# Editing an antibody against NADH-quinone oxidoreductase subunit F

Our starting design is an antibody Fv, with its heavy chain (HC) and light chain (LC) each numbered sequentially. It sits against subunit F of NADH-quinone oxidoreductase from Eubacteriales, possibly just one domain of that protein. Every structure and change in binding here is computed, not measured.

Target: MRVTICIGSACHLKGSREIIQQLQELVTEHGLSEKVDLNGSFCSGNCVNGVCVTVDDKLYSLKPDDTKEFFEKEILGRL

Starting design: VH: EVQLQQSGAELVRPGASVKLSCTTSGFTFTDFYIHWVKQRPEQGLEWIGRLDAGDGDTKYDPKFQGKATITVDTSSNTAYLHLSSLTSEDTAVYYCDGTIRGQAKPYWGPGTSVTVSS VL: DIVMTQSPSSLTVTTGEKVTMTCKSSQSLLDEEDRGYPLTWYQQKPGQSPKLLIYWGIIRGSGVPDRFTGSGSGTDFTLSISGVQAEDLAVYYCQNSNLDSSTFGAGTKLELK

The two are predicted to dock like this:
């Protein structure tokens, strides 16, 4: 499973660093480091409502407070 | 899973040439930048150059111009490092690493040991 | 070419201590388009390939413990290890990961007392 998080400057201001940190912690806590490949991606221009995150190329928009619920539903729940 | 695989160890004589391979899997090969890195025994890491696998463009550190040539075979998802006129200074482990276009994380191969011995 | 200078060249510490090592570039590494730093940190244990620790100055690689932290900006970058463990015995390299012209630092060797 490939997960990308936007690391562009606009997404930095929207809290991408916090989202990355939470996802890294959640992946580690669930023993998923070999199943979930986290990568930083550069902005493609459509980060209007939050930080762009993809899971196997499916696009989502996240805020830091939504990260745990997103992980459970869209990452853990898809494994 | 993105993986880089590298060819097996080489034992070669001075003055010969060698061709090392780096094969990618788990993502579209033509979206990779493929870098080559040299490490002599008990020494640090040296960047040799890189390939844009999409258009075949290459860049080299000036120290390796004339020594190293990077080529590509997109049909086999493989980049090659050619080393010419080998000397004992070329004895090293050669790594490939790849980054996906528009993404920041590098993925490393396991390295290929090259020993130049008379 | 951008020169990457790592310091110190070696460190000797006791397990549980905080370790800080630095990497200094001869020019700003700021990527103007993406507004960040293509600075990468690697750990290399004896007889092993380099292992990715930190990329884009701050992002931990897969499976890297949270005791490893990258920071810095401009020309000055830091790798910190909070609570060093015996398994952290290695050489640590920084890299200017520019796609067209990349350079590595000479490394910082971490040893345990």
């Amino acid at each position: 499973m490939r997960v990308t998080i936007c690391i562009g400057s606009a997404c930095h201001l929207k809290g991408s660093r916090e989202i990355i940190q939470q996802l890294q912690e959640l992946v580690t806590e669930h023993g998923l480091s070999e199943k979930v490949d986290l990568n930083g991606s550069f902005c493609s221009g459509n980060c209007v409502n939050g930080v762009c995150v993809t899971v196997d190329d499916k696009l989502y928009s996240l805020k830091p407070d939504d990260t745990k619920e997103f992980f459970e539903k869209e990452i853990l729940g898809r494994l | 899973e993105v993986q880089l695989q590298q060819s097996g160890a080489e034992l070669v004589r001075p003055g010969a040439s060698v061709k090392l391979s780096c094969t990618t899997s788990g993502f579209t090969f033509t979206d990779f930048y493929i870098h080559w890195v040299k490490q002599r025994p008990e020494q640090g890491l040296e960047w040799i150059g890189r390939l844009d696998a999409g258009d075949g463009d290459t860049k080299y550190d000036p120290k390796f111009q004339g020594k190293a040539t990077i080529t590509v075979d997109t049909s086999s998802n493989t980049a090659y490092l050619h080393l010419s006129s080998l000397t004992s200074e070329d004895t090293a482990v050669y790594y490939c690493d790849g980054t996906i276009r528009g993404q920041a994380k590098p993925y490393w191969g396991p390295g290929t040991s090259v020993t130049v011995s008379s | 070419d951008i020169v990457m200078t790592q310091s110190p060249s070696s460190l000797t510490v006791t397990t549980g201590e905080k370790v800080t090592m630095t990497c200094k570039s001869s020019q700003s590494l700021l990527d103007e388009e993406d507004r960040g730093y293509p600075l990468t940190w690697y750990q290399q244990k004896p007889g092993q390939s380099p292992k990715l620790l930190i990329y884009w100055g701050i992002i931990r690689g897969s499976g890297v413990p949270d005791r490893f932290t990258g920071s810095g900006s401009g020309t000055d970058f830091t790798l910190s290890i909070s609570g060093v463990q015996a398994e952290d015995l290695a050489v640590y390299y920084c890299q200017n990961s520019n796609l067209d012209s990349s350079t590595f630092g000479a490394g910082t060797k971490l040893e345990l007392k």

HC CDR-H3 lies along a target strand, hydrogen-bonding to Asp37, Asn39, Gly40 and the adjoining Phe42. LC CDR-L2 covers target Ile7, Arg17 and Ile20, while CDR-L1 touches Ser9 and Phe42. Residues marked HC or LC are the binder's; unmarked ones are the target's.

## Trial 1

Does HC Gln103→Lys/Tyr107→Phe hurt or help binding? It hurts, in the prediction. In CDR-H3, HC Gln103 hydrogen-bonds to Asn39, and HC Tyr107 to Asp37 and Asn39. Phenylalanine lacks the hydroxyl, and lysine cannot accept a hydrogen bond. Either change could matter, but the variant has no reliable pose to inspect.

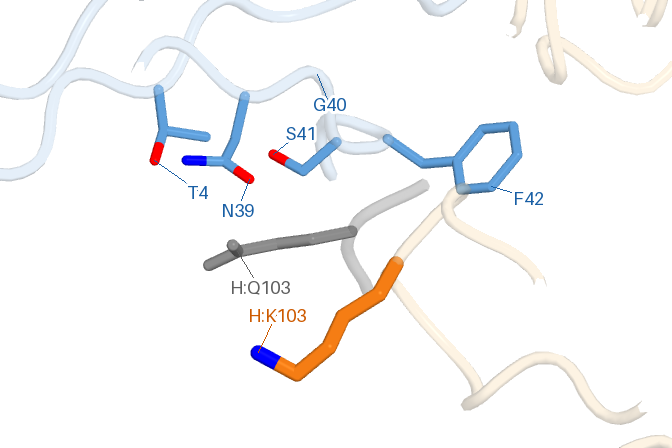
HC Gln103→Lys near target Asn39 and Ser41, with the old side chain gray, the new one orange and target residues blue. Throughout, dashed lines are the polar contacts of just the one model drawn; the description keeps to bonds found in a majority of the models.

## Trial 2

How does LC Ser62→Trp compare with the current lead, still our starting design? It is predicted to underperform badly. The small CDR-L2 serine only grazes Ser33, Val36 and Asp37. A bulky indole may not fit in this setting, though the variant's placement is too uncertain to tell.

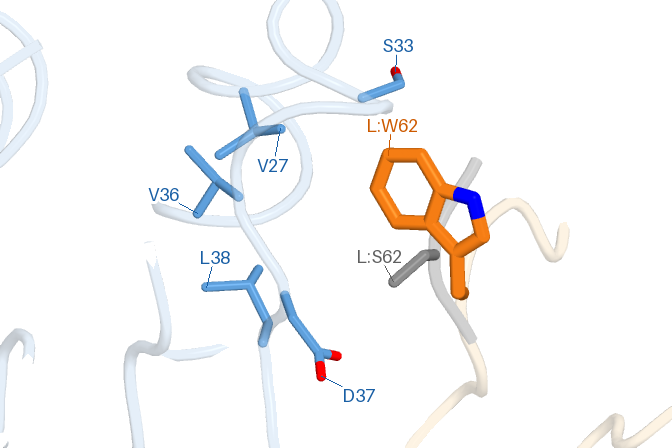
LC Ser62→Trp near target Ser33, Val36 and Asp37.

## Trial 3

After LC Trp56→Tyr/Ile59→Met, does the binder attach better? Yes, the model says it does. Both CDR-L2 positions keep their partners: LC Tyr56 lies against Ile7 and Phe42, and LC Met59 against Ile7 and Ile20. LC Ile58 loses touch with Arg17. A smaller ring and a flexible, unbranched chain may suit this hydrophobic patch, but this trial cannot divide the credit. The pair is carried forward.

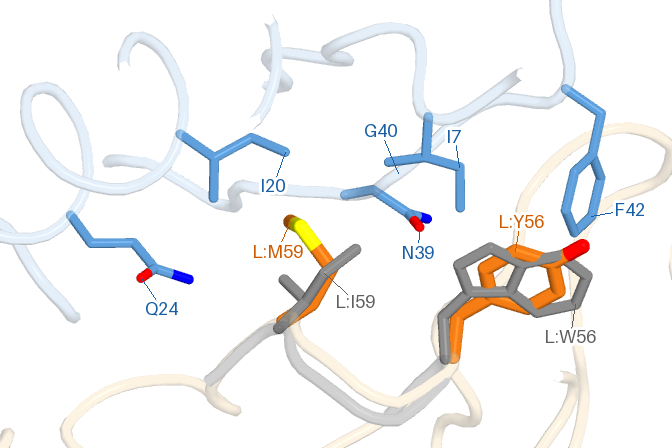
LC Trp56→Tyr/Ile59→Met with target Ile7, Ile20 and Phe42.

## Trial 4

What does LC Gly57→Asp do to the bound state? It is predicted to stabilise it. The CDR-L2 glycine makes no lasting contact, whereas aspartate forms a salt bridge with Arg17 on the target helix, a likely source of the gain.

The pose also shifts. LC Leu30 meets His12, and the backbones of LC Asp31 and LC Arg35 bond to Ser9, while HC Phe27 leaves Arg2 and HC Gln103 leaves Asn39. This becomes the current lead.

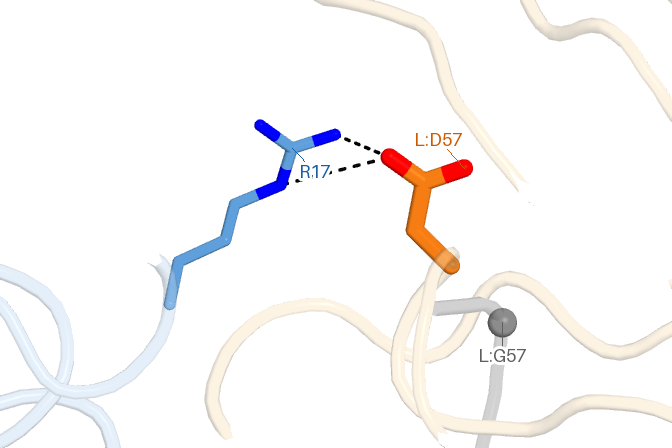
LC Gly57→Asp beside target Arg17.

## Trial 5

Does LC Tyr55→Glu/Ser62→Trp gain or lose affinity? It gains predicted affinity. Framework LC Tyr55 packs against Ile7 and Gly40 and bonds to the Gly40 backbone; glutamate merely brushes Gly40, where HC Ala104 now packs and pairs backbones. LC Trp62 trades serine's hydrogen bond to Asp37 for packing against Glu34 and Asp37.

The same tryptophan fares badly in trial 2, so its effect seems to depend on context, perhaps the shifted pose or the accompanying glutamate. Both edits join the current lead.

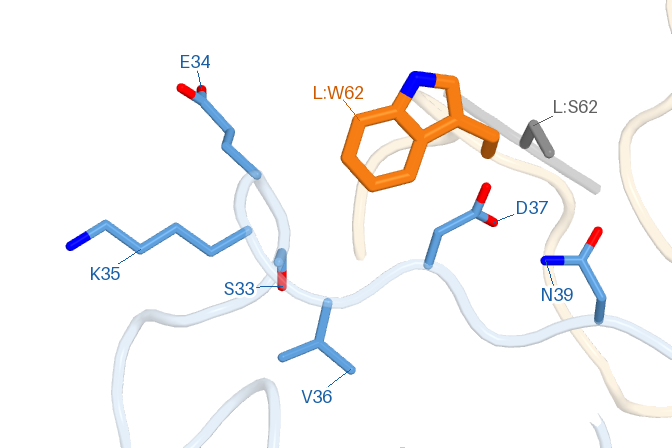
LC Ser62→Trp near target Glu34 and Asp37.

## Trial 6

True or false: LC Leu30→Asp costs the binder some binding? True, and the predicted loss is large. This CDR-L1 leucine rests on His12, which the shorter, charged aspartate hardly reaches. The backbone pairings of LC Asp34 with Ser9 and HC Ala104 with Gly40 also go, suggesting that the nonpolar contact helps seat the wider interface.

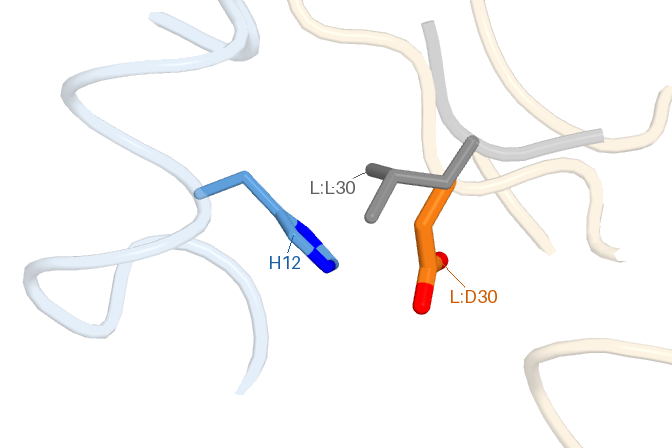
LC Leu30→Asp beside target His12.

## Trial 7

Is LC Asp31→Tyr a help or a hindrance? A hindrance to predicted binding. LC Asp31 bonds to Ser9 through its backbone; with tyrosine that bond disappears, as does one from LC Asp34. Since these are main-chain contacts, the large ring probably acts by disturbing the shape of CDR-L1.

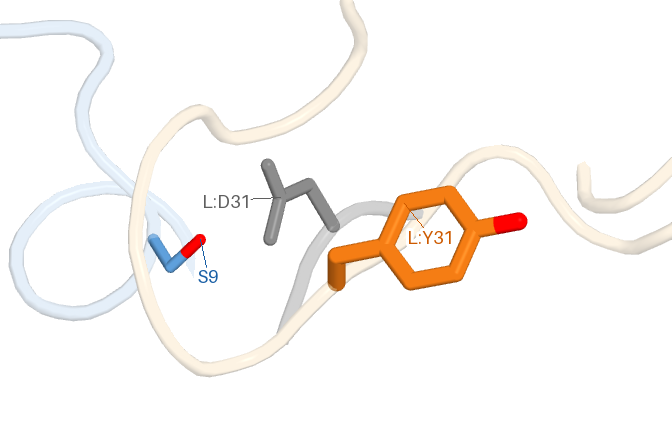
LC Asp31→Tyr beside target Ser9.

## Trial 8

How does LC Leu30→Asn/Arg60→Ser measure up to the current lead? It is expected to fall far short. LC Leu30 covers His12, and the backbone of LC Arg60, in CDR-L2, bonds to Gln24. No dependable pose emerges. Another polar replacement for the leucine echoes trial 6, but either edit could be responsible.

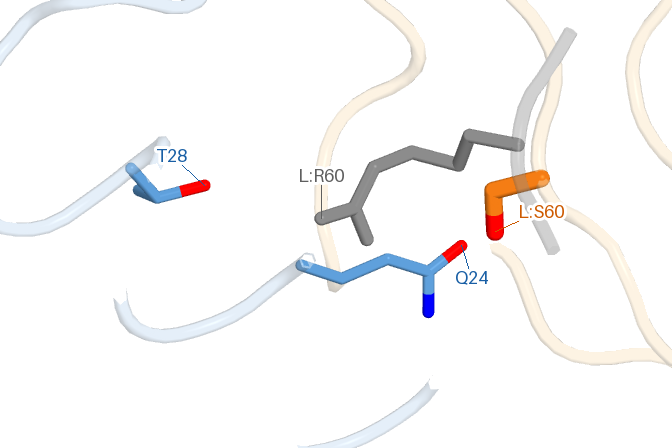
LC Arg60→Ser near target Gln24 and Thr28.

## Trial 9

Does the binder hold on better with LC Glu33→Asp/Arg35→Glu? No, it attaches far less well in the model. In CDR-L1, position 33 loses only a glancing contact with Ser9. LC Arg35 packs against Phe42 and bonds to Ser9 through its backbone, whereas glutamate just skims both. LC Asp31 and LC Asp34 also lose bonds to Ser9. Another negative charge may unsettle this already acidic loop.

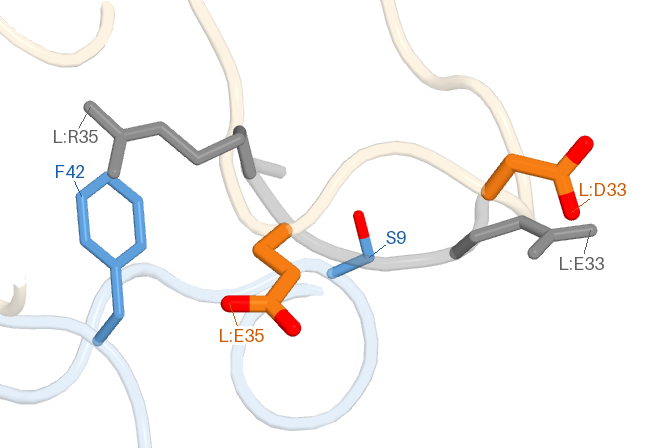
LC Glu33→Asp/Arg35→Glu with target Ser9 and Phe42.

## Trial 10

How does LC Glu33→Asp alone affect the bound state? Its predicted stability is essentially unaltered. Either acid only grazes Ser9, so shortening the side chain gives up little. That points to LC Arg35→Glu as the likely cause of the loss in trial 9. The current lead stays.

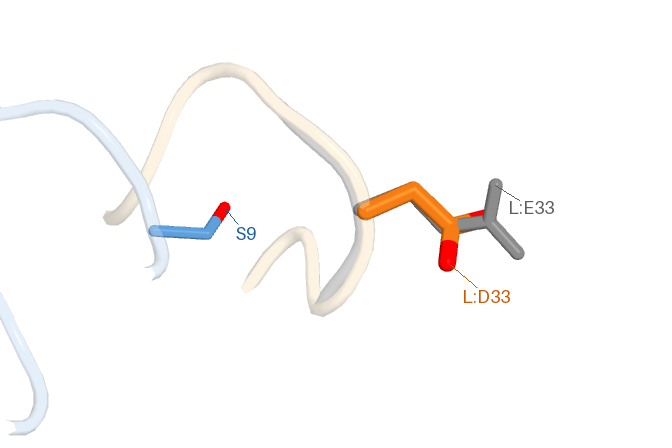
LC Glu33→Asp beside target Ser9.

## Trial 11

Does affinity rise or fall with LC Met59→Ile? Predicted affinity falls sharply. Both side chains pack against Ile20, Leu38 and Asn39, so look at the neighbours. LC Tyr56 loses its hydrogen bond to His12 and its packing against His12 and Arg17, although LC Asp34 gains contacts with Gly8 and Ala10. Branched isoleucine may seat CDR-L2 differently, drawing the tyrosine off the helix.

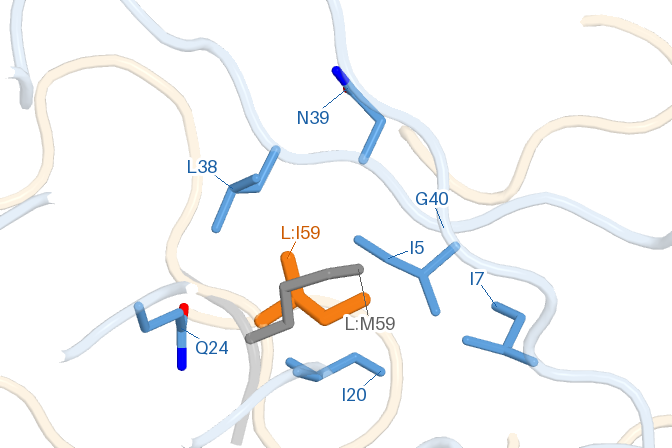
LC Met59→Ile among target Ile20, Leu38 and Asn39.

## Trial 12

True or false: LC Arg35→Glu/Met59→Ile weakens binding? True, much of the predicted binding is lost. LC Glu35 still meets Phe42 but lacks the backbone bond to Ser9. LC Ile59 keeps methionine's partners, yet LC Tyr56 again stops packing against His12. The isoleucine causes a large drop by itself, so the glutamate's share is unclear.

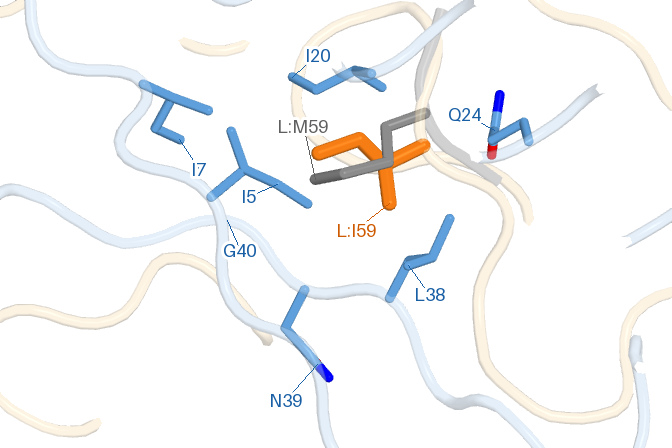
LC Met59→Ile with target Ile20, Leu38 and Asn39.

## Trial 13

Does LC Gly36→Trp help or hurt? It hurts predicted binding. Tryptophan keeps glycine's backbone bond to Ser9 and adds packing against Ser9 and His12, while LC Arg60 gains contacts with Gln24 and Thr28. But LC Asp31 and LC Asp34 lose backbone bonds to Ser9, and LC Arg35 comes off Phe42. The added bulk apparently costs CDR-L1 more than it brings.

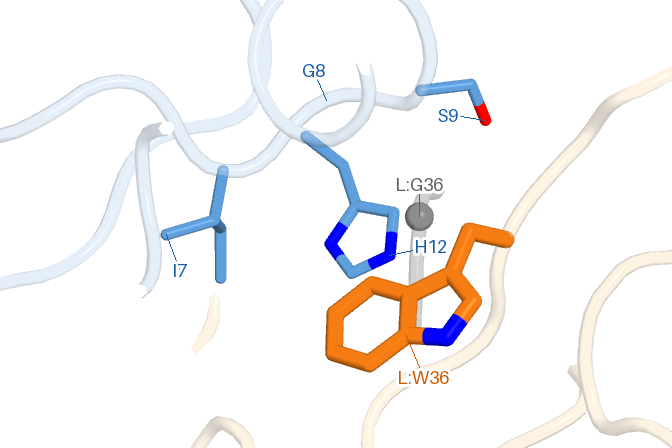
LC Gly36→Trp near target Ser9 and His12.

## Trial 14

Where does LC Glu33→Asp/Met59→Ile stand against the current lead? Far behind, by prediction. Position 33 still just brushes Ser9 and position 59 keeps its partners, but LC Tyr56 slips off His12 and Arg17. With the aspartate neutral alone and the isoleucine damaging alone, position 59 is the likely cause.

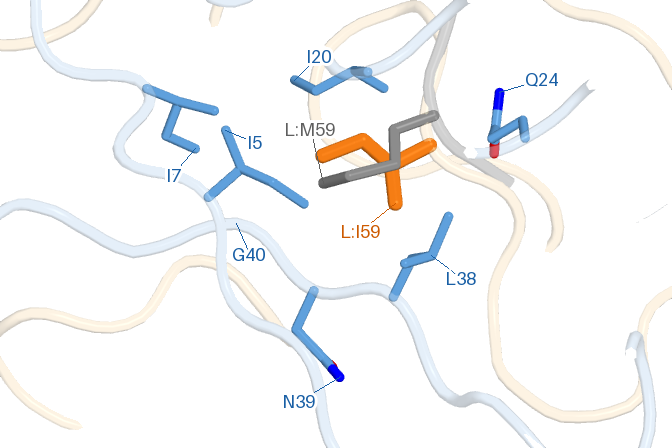
LC Met59→Ile near target Ile20, Leu38 and Asn39.

## Trial 15

Is attachment any better after LC Tyr56→Trp/Ile58→Ala? No, it is predicted to be much poorer. In the current lead, LC Tyr56 nestles among Ile7, His12, Ser16, Arg17 and Ile20, hydrogen-bonding to His12 and Ser16. LC Ile58 lies along Arg17, Ile20 and Gln21. Tryptophan lacks the hydroxyl and alanine offers little surface, so both could contribute; the model finds no convincing pose.

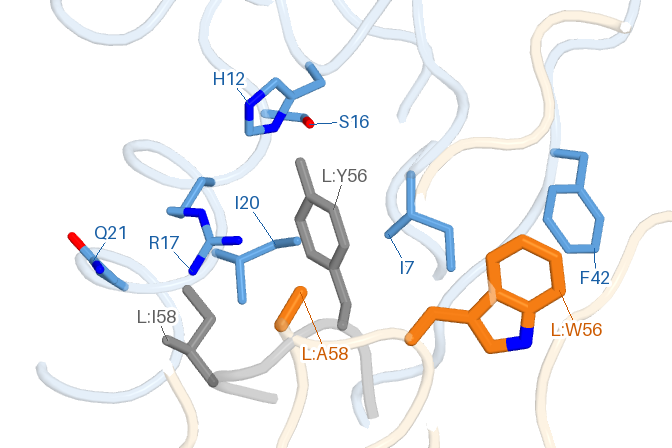
LC Tyr56→Trp/Ile58→Ala with target His12, Ser16, Arg17, Ile20 and Gln21.

## Trial 16

What becomes of the bound state with LC Asp57→Asn/Met59→Gln? It is strongly destabilised in the prediction. Asparagine removes the charge that pairs with Arg17, and glutamine puts a polar amide where methionine meets Ile20 and Leu38. Both are plausible costs, but the pose is uncertain and this trial does not separate them.

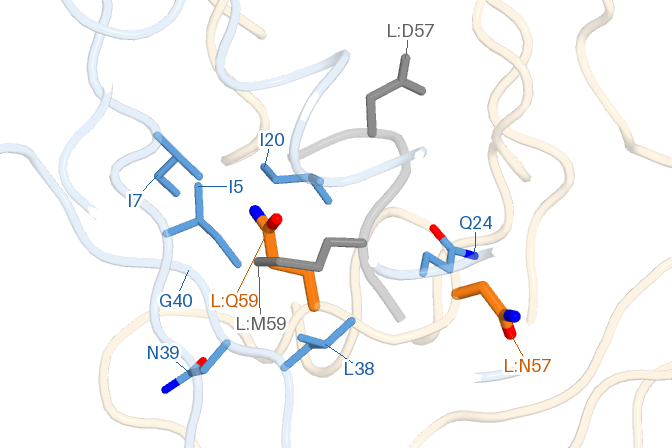
LC Met59→Gln/Asp57→Asn, with target Ile20, Leu38 and Asn39 drawn.

## Trial 17

Does the LC Arg60→Glu variant gain or lose affinity? It loses a great deal of predicted affinity, and has no trustworthy pose. LC Arg60 bonds to Gln24 through its backbone, which glutamate could also do, so that contact does not explain the result. Arginine's length or positive charge may matter near acidic Glu25.

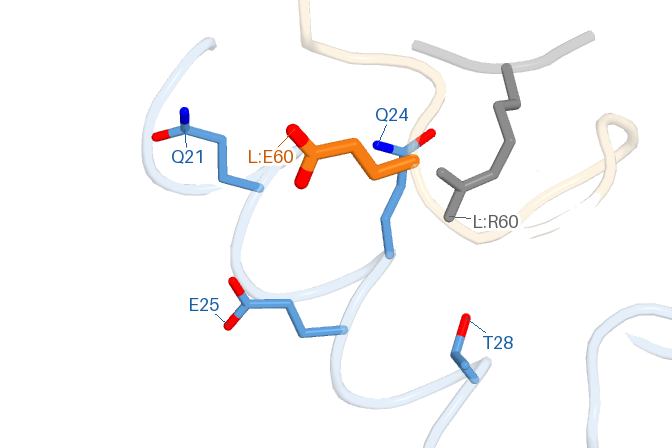
LC Arg60→Glu laid onto the earlier design's pose, near target Gln24, Glu25 and Thr28.

## What this target wants

The best design comes from trial 5 and carries LC Tyr55→Glu/Trp56→Tyr/Gly57→Asp/Ile59→Met/Ser62→Trp. It is predicted to bind far better than the start, with a confidently modelled interface.

Final design: VH: EVQLQQSGAELVRPGASVKLSCTTSGFTFTDFYIHWVKQRPEQGLEWIGRLDAGDGDTKYDPKFQGKATITVDTSSNTAYLHLSSLTSEDTAVYYCDGTIRGQAKPYWGPGTSVTVSS VL: DIVMTQSPSSLTVTTGEKVTMTCKSSQSLLDEEDRGYPLTWYQQKPGQSPKLLIEYDIMRGWGVPDRFTGSGSGTDFTLSISGVQAEDLAVYYCQNSNLDSSTFGAGTKLELK

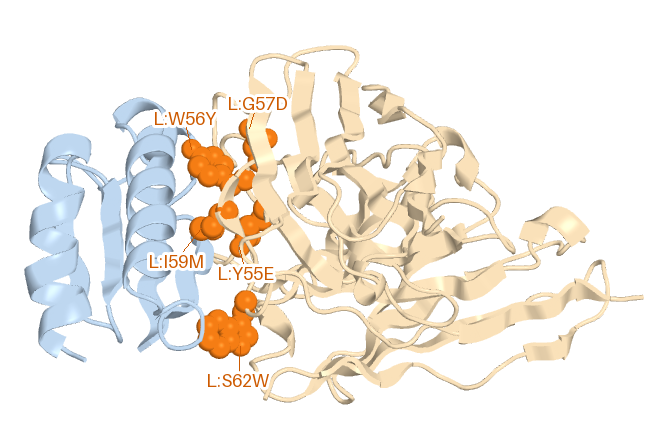
The final complex, with the target pale blue, the binder pale orange and side chains that differ from the start as orange spheres.

The predictions favor a CDR-L2 fitted closely to the target helix: tyrosine at LC 56 bonding to His12 and Ser16, an acid at LC 57 facing Arg17, hydrophobic bulk at LC 58, flexible methionine at LC 59 against Ile20 and Leu38, and arginine at LC 60. Tryptophan at LC 62 is favored only in the later design, alongside LC Glu55.

In CDR-L1, they favor nonpolar leucine at LC 30 on His12, arginine at LC 35 on Phe42, and a backbone free to bond with Ser9; LC 33 accepts either acid. HC Gly102 and HC Ala104 add backbone pairing with Phe42 and Gly40.

The changes to avoid, by these predictions, are large rings at LC 31 or 36, acids at LC 30, 35 or 60, and isoleucine at LC 59, which keeps its own contacts but appears to cost LC Tyr56 part of its hold on the helix.